Our target was a DUF6699 domain-containing protein from the fungal family Strophariaceae. Its binding site combined an aromatic loop, neighboring strands and a patch with basic side chains, and the starting design was a 65-residue minibinder. Every structure and binding effect here was computed, not measured.

Here is the target: MTELIINPLLAYSQHDLAPQSLGGPFPCPIVWDMRRPTEYVHYIGSGQPLTFADLAQLATQPLRESLEITCGFFPGDWPIKITRPAGITVTDVLEAICASMLRRISHAEWNALSEREQGRIKKEFDARWQAADDGGECRQNGVLRKDCLLQHTLFGGLSVYPGMQDKLILSVRRAR

And here is the starting binder: MVENLKKLLNELGEPAIKSGTDAKSFKNLLKPQLNQLDDFDEDDKAAVKKLMKKLIKELEKKEAQ

Folding the sequences together gives this model.
């Protein structure tokens, strides 16, 4: 059975767990604030955006037509499910994460948060609508999943669930 | 927030113990999850660290067999 290999553009690098790279700036080759559109994904070294050819690469080897991504940092049960009959690409993964982060949180999800968590997320929400050109509309539309990232807004790479061939773990990183 | 991280750790730990994943590989898998703890309060951090230590001890015990 072939082990699932994540495209290096998306993979959390275990080499960054070496002494010189512990918690370092290069756990994966891309920098992306997941609150922003996927056009803002760029290479960490060059700062250049990903090319069309990069984005068209398969997300995994062997290819998968269905993947599920989970993240332990999310305050809710928010599996990111991706289906692509021709094989899931790097673009499909990035777009699926982005689309998930733009969803509103439910009243039930909000009410399940502690007052402390609600306060921290509200601070992120307030900063977002106060900075928006359409701030009044943003405020009325409410809290989005991306507001729940707090300071951990950067894509941190994907890992494989041990023994699973269709389930990945998303890690997130502090922006500063 | 801590509850979903604890759920993830258990979901990773149970198959790893059954499949015989070595403790070093499991620690490496957990490292990025631990880097996310800065936003948790001290009680939640302690709970996560306690769960992680339990899972690692189970893996190390199985490796010693």
């Amino acid at each position: 059975m072939t082990e699932l290999i994540i495209n290096p553009l998306l993979a959390y690098s275990q080499h960054d767990l070496a002494p010189q790279s512990l918690g370092g700036p290069f756990p994966c080759p891309i920098v992306w604030d997941m609150r922003r559109p996927t056009e803002y994904v760029h290479y960490i070294g060059s700062g250049q955006p990903l090319t069309f050819a990069d984005l068209a690469q398969l997300a995994t080897q062997p290819l998968r037509e269905s993947l599920e991504i989970t993240c332990g940092f999310f305050p809710g049960d928010w599996p990111i499910k991706i289906t692509r009959p021709a094989g899931i690409t790097v673009t499909d993964v990035l777009e699926a994460i982005c689309a998930s982060m733009l969803r509103r949180i439910s009243h039930a999800e909000w009410n399940a948060l502690s007052e402390r968590e609600q306060g921290r997320i509200k601070k992120e929400f307030d900063a977002r609508w106060q900075a928006a050109d359409d701030g009044g509309e943003c405020r009325q539309n409410g809290v989005l999943r991306k507001d729940c990232l707090l300071q951990h807004t950067l894509f941190g790479g994907l890992s494989v669930y041990p023994g699973m061939q269709d389930k990945l773990i998303l890690s997130v990183r502090r922006a500063r | 927030m801590v509850e979903n991280l604890k759920k993830l750790l258990n979901e990773l730990g149970e198959p790893a113990i059954k499949s015989g994943t070595d403790a070093k590989s499991f620690k490496n898998l957990l490292k990025p999850q631990l880097n996310q703890l800065d936003d948790f309060d001290e009680d939640d951090k302690a709970a996560v660290k306690k769960l992680m230590k339990k899972l690692i001890k189970e893996l190390e015990k199985k490796e010693a067999q």

The binder's first helix lay along the target's Gly72–Pro75 loop and reached its Tyr161 and Ile169. The second helix ran past the target's Pro162 and Tyr12, and the following loop approached its His152, Arg120 and Arg174. Each candidate was compared with the parent sequence, meaning the best design so far. Edited residues always belong to the binder, and the partners they touch to the target.

We began with Glu11Arg/Leu29Tyr. Glu11, in the first helix, grazed Tyr161 and Lys167, while Leu29, in the second, rested on Pro162. This variant was predicted to bind the target worse. No reliable pose emerged, but charge reversal near a lysine or crowding by tyrosine might have been responsible.

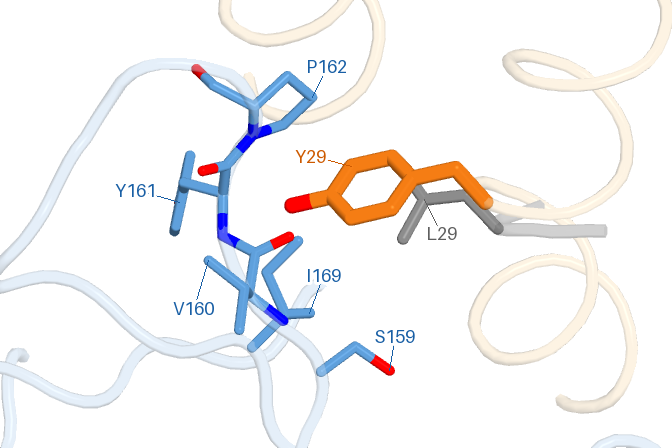
Leu29Tyr near the target's Tyr161, Pro162 and Ile169, with the old side chain gray, the new one orange and target residues blue. In every panel, a dashed line is a polar contact in that particular model; the text goes by what most predictions agree on, which may be fewer bonds.

Next, the binder was altered by Leu5Ala/Pro32Arg. Leu5 lay against Gly72, sharing a backbone hydrogen bond, and Pro32, in the second helix, leaned on Tyr12. The predicted grip was loosened greatly, leaving no dependable pose. Both edits plausibly gave up nonpolar packing.

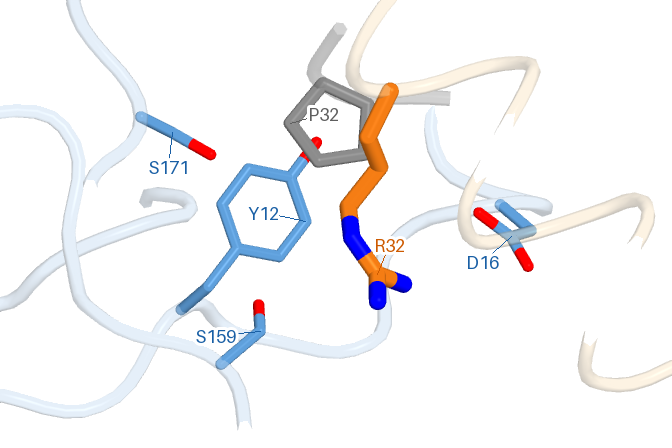
Pro32Arg beside the target's Tyr12, Asp16 and Ser171.

Then came Asn4Leu/Asp39Glu. Asn4 hydrogen-bonded to the backbone of Phe74, Pro75 and Gly76. The loop residue Asp39 formed salt bridges with Arg120 and Arg174 and a hydrogen bond with His152. According to the prediction, the edits made the binder far worse at holding the target. Its placement became uncertain. Glutamate keeps the charge but reaches farther, perhaps straining that network, though either edit could have been at fault.

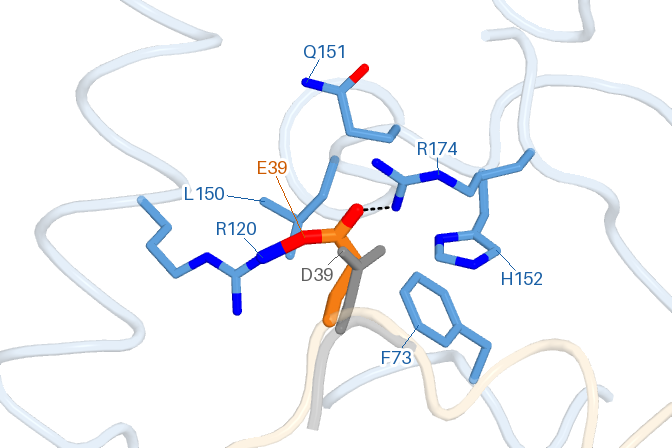
Asp39Glu among the target's Arg120, His152 and Arg174.

Asn10Arg/Asn28Arg replaced one residue in each helix, neither in steady contact with the target. The candidate was expected to be about as potent a binder as the parent sequence. Arg28 reached Gln14, Arg10 found no lasting partner, and the binder's Leu8 slipped off Gly72. A new contact at the rim apparently added little.

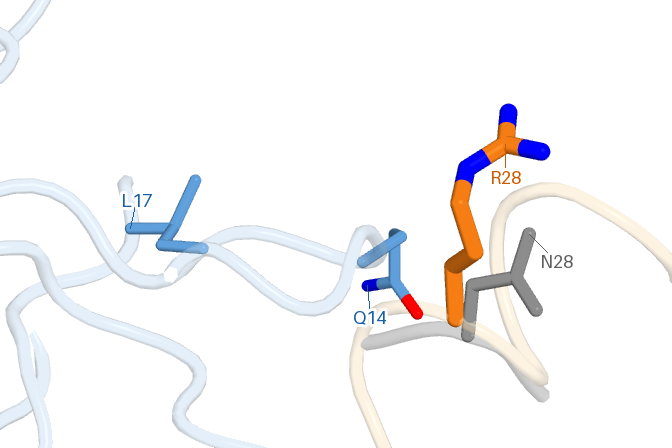
Asn28Arg near the target's Gln14 and Leu17.

Leu8Lys/Glu11Gln/Pro32Gln/Asp39Glu revisited the contacts with Lys167, Tyr12 and the arginines, and also replaced a leucine nestled against Gly72, Tyr161 and Ile169. This candidate was a weaker predicted binder, with no trustworthy pose. Burying lysine's charge could be costly, but four simultaneous edits left the cause open.

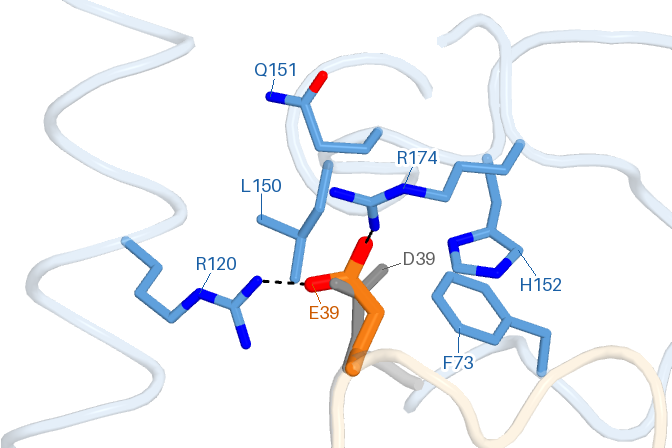
Asp39Glu with the target's Phe73, Arg120, His152 and Arg174.

Asn4Ile/Gln33Thr exchanged the asparagine bonded to the aromatic loop and a second-helix glutamine hydrogen-bonded to Ser171. The model returned severely impaired binding. There was no settled pose to inspect. Both newcomers branch close to the backbone, which helices tend to disfavor, so that may have contributed.

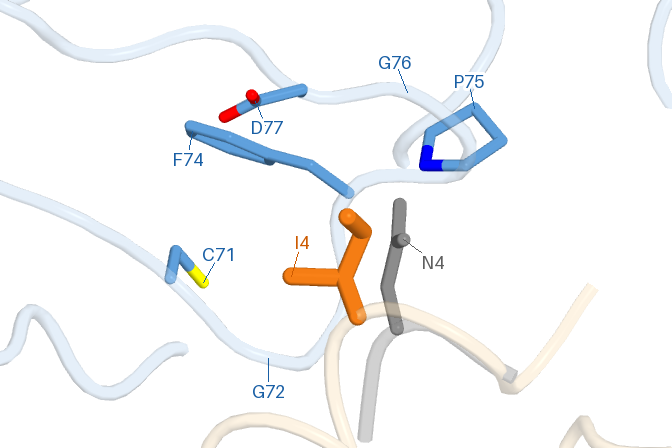
Asn4Ile against the target's Phe74, Pro75 and Gly76.

Glu11Leu came alone, at the position that only brushed Tyr161 and Lys167. The variant bound the target worse in the prediction, and could not be placed with confidence. Such faint contacts did not explain the loss, although glutamate may have offered a useful attraction to the lysine.

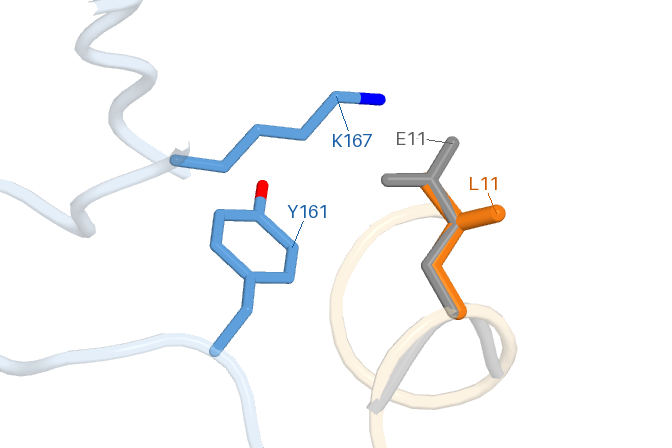
Glu11Leu beside the target's Tyr161 and Lys167.

The binder was next altered by Lys31Leu, at a second-helix position that skimmed Tyr12. Its computed grip stayed about as it was. Leucine also just skimmed the ring, presumably too far away for its hydrophobicity to pay.

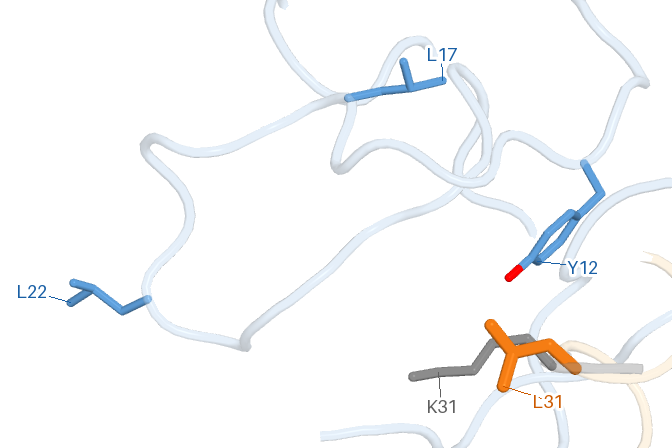
Lys31Leu near the target's Tyr12, Leu17 and Leu22.

Asn4Phe/Glu11Asp replaced the loop-bonded asparagine and shortened the acid near Lys167. By the prediction, this made the binder worse at holding the target. No convincing pose was found. Since an edit at position 11 had already hurt alone, the phenylalanine could not simply be blamed.

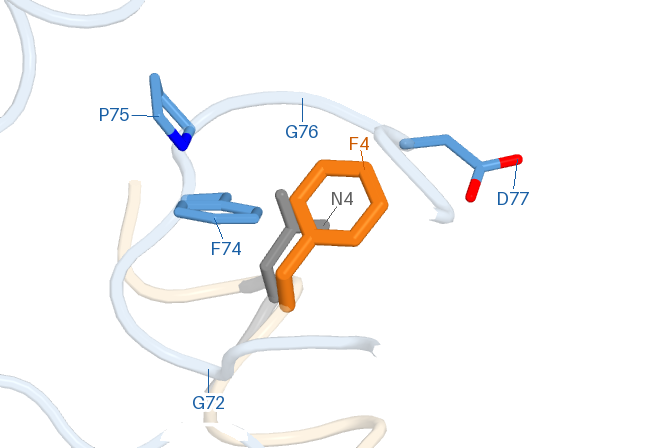
Asn4Phe beside the target's Phe74, Pro75 and Asp77.

Pro32Ile changed only the proline resting on Tyr12. It left the binder about equally potent in the model. Isoleucine kept that contact, and the binder's Ala16 and Leu29 picked up Pro162 and Ile169, respectively. However, its Gln33 lost Ser171 and its Gln36 stopped pressing on His152, so gains and losses may have canceled.

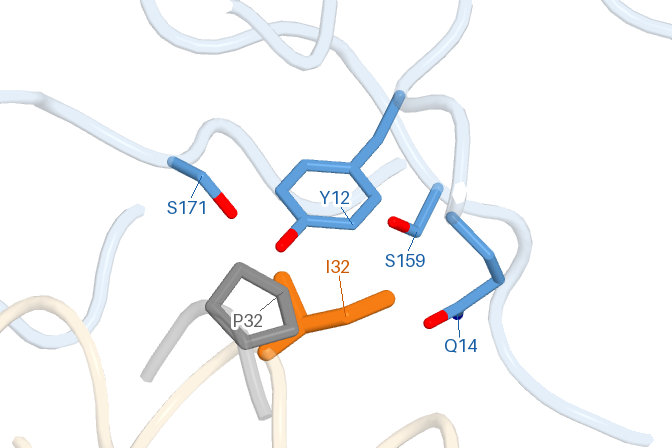
Pro32Ile with the target's Tyr12, Ser159 and Ser171.

Asn4Phe/Leu5Phe/Glu11Lys/Asp41Gly altered two residues facing the Gly72–Gly76 stretch, the acid near Lys167, and a loop aspartate that grazed Arg116. The candidate was predicted to be a much weaker binder, and its pose was unresolved. Crowding at position 5 and charge reversal at position 11 were both possible causes.

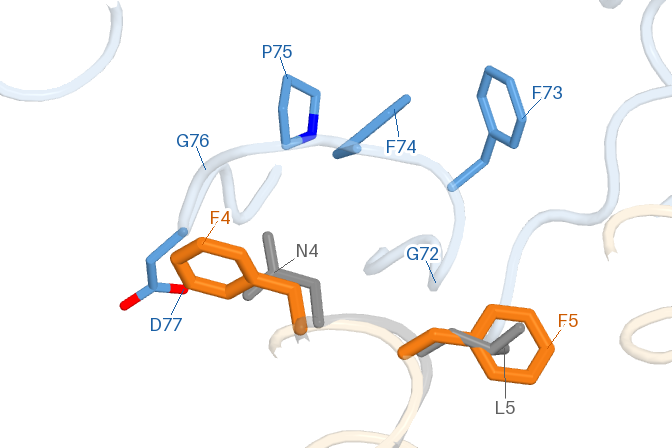
Asn4Phe and Leu5Phe along the target's Gly72–Asp77 stretch.

Leu8His/Leu12Ile edited two first-helix leucines. Both touched Tyr161 and Ile169, and Leu8 also met Gly72. The model returned improved binding, and this became the parent sequence. His8 settled against Thr70, Cys71 and Gly72, hydrogen-bonding to the Gly72 backbone, while Ile12 added Pro162 to its partners. The binder's Leu5 and Gln33 each lost a hydrogen bond. Histidine can both pack and bond to exposed backbone, and isoleucine suits a nonpolar patch, so either or both may have helped.

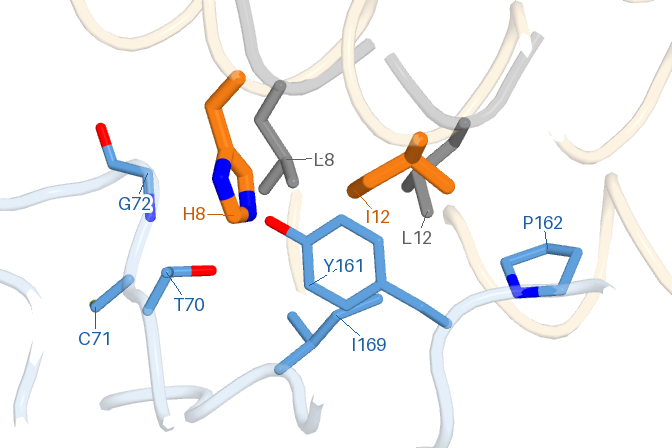
Leu8His and Leu12Ile with the target's Thr70, Gly72, Tyr161, Pro162 and Ile169.

On that background came Glu3Lys/Pro15Ala/Pro32Ile/Asp41Glu. Glu3 had no steady partner, Pro15 brushed Pro162 and Met164, Pro32 rested on Tyr12, and Asp41 grazed Arg116. The variant was predicted to bind better, and all four edits were carried forward. Ala15 met Tyr161, Ile32 kept Tyr12, Glu41 formed a salt bridge with Arg116, and Lys3 remained free. The binder's Asn35 also gained a hydrogen bond to Tyr12. Removing helical prolines and lengthening the acid could both have helped, although Pro32Ile alone had earlier been neutral.

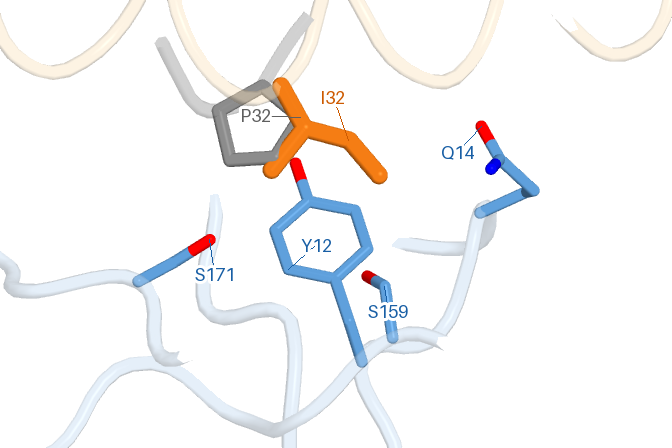
Pro32Ile near the target's Tyr12, Gln14 and Ser171.

The new parent sequence was altered by Asn4Phe/Ala15Val/Asn28Ala/Asp39Glu. Asn4 engaged Phe74 and Pro75, Ala15 touched Tyr161, Asn28 brushed Gln14, and Asp39 bridged Arg120 and Arg174. The modeled grip was loosened. Phe4 lay against Gly72, Gly76 and Asp77, Val15 added Gly163 and Met164, and Ala28 still brushed Gln14. Glu39 kept its salt bridge to Arg120 but lost Arg174, one possible reason for the decline.

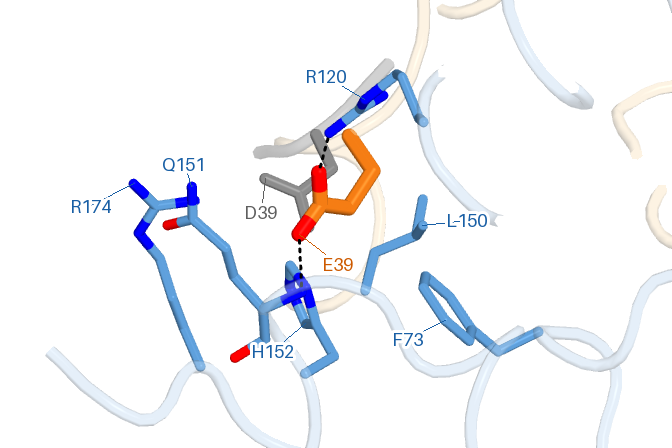
Asp39Glu facing the target's Arg120, Gln151, His152 and Arg174.

Asn4Phe was then tried alone, replacing the asparagine that bonded to the Phe74 backbone and touched Pro75. According to the prediction, it made the binder better at holding the target, and it was kept. The ring packed against Phe74, Pro75 and Leu113. The binder's Leu5 regained its backbone bond to Gly72, His8 bonded to Thr70, and Leu37 reached Phe73, though a few other contacts faded. Hydrophobic packing seemingly outweighed the lost hydrogen bonds. The earlier Phe4 candidates may therefore have suffered from their companion edits or a different background.

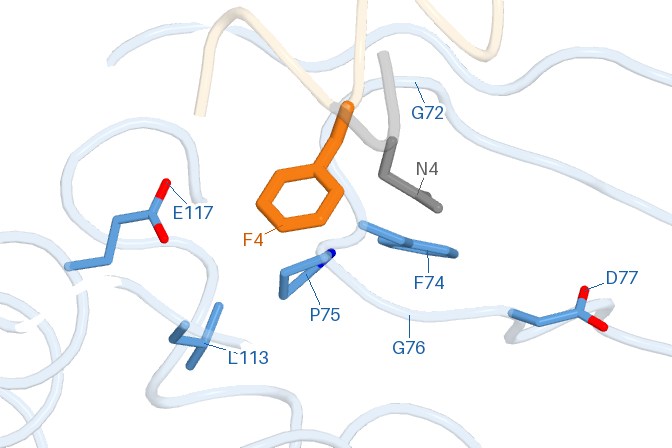
Asn4Phe with the target's Phe74, Pro75 and Leu113.

That candidate was the best overall, with a confidently modeled interface and far better predicted binding than the start. It carried Glu3Lys/Asn4Phe/Leu8His/Leu12Ile/Pro15Ala/Pro32Ile/Asp41Glu.

Here is its sequence: MVKFLKKHLNEIGEAAIKSGTDAKSFKNLLKIQLNQLDDFEEDDKAAVKKLMKKLIKELEKKEAQ

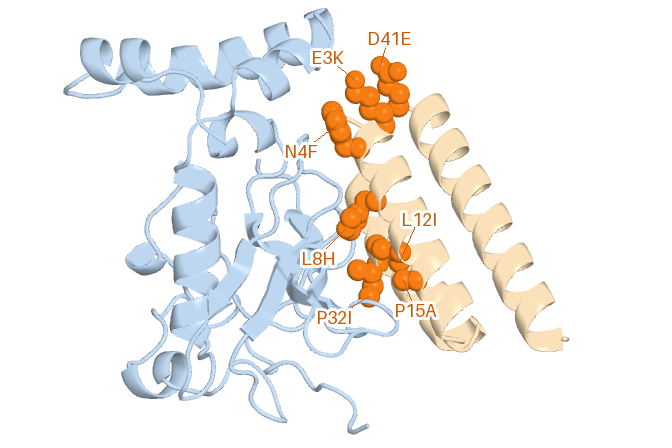
The final complex, with the target pale blue, the binder pale orange and side chains that differ from the start shown as orange spheres.

So what did this target want? Along the binder's first helix, the predictions favored an aromatic ring at position 4 against the target's Phe74, Pro75 and Leu113, the one gain traced to a single edit. They favored leucine at 5 and histidine at 8 beside the target's Gly72, with isoleucine at 12 and alanine at 15 on its Tyr161 patch.

Farther along, the preferred design placed nonpolar Leu29 on the target's Pro162 and Ile169, Ile32 on its Tyr12, and Gln36, Leu37 and Phe40 around its Phe73. A short acid at binder position 39 held the target's His152 and Arg174. Binder positions 10, 28 and 31 appeared to offer little.

The predictions argued against replacing the binder's Glu11, despite its faint contacts. More tentatively, since these edits never came alone, they argued against lengthening Asp39, resizing Leu5, enlarging Leu29, or putting lysine at 8 or a long polar side chain at 32.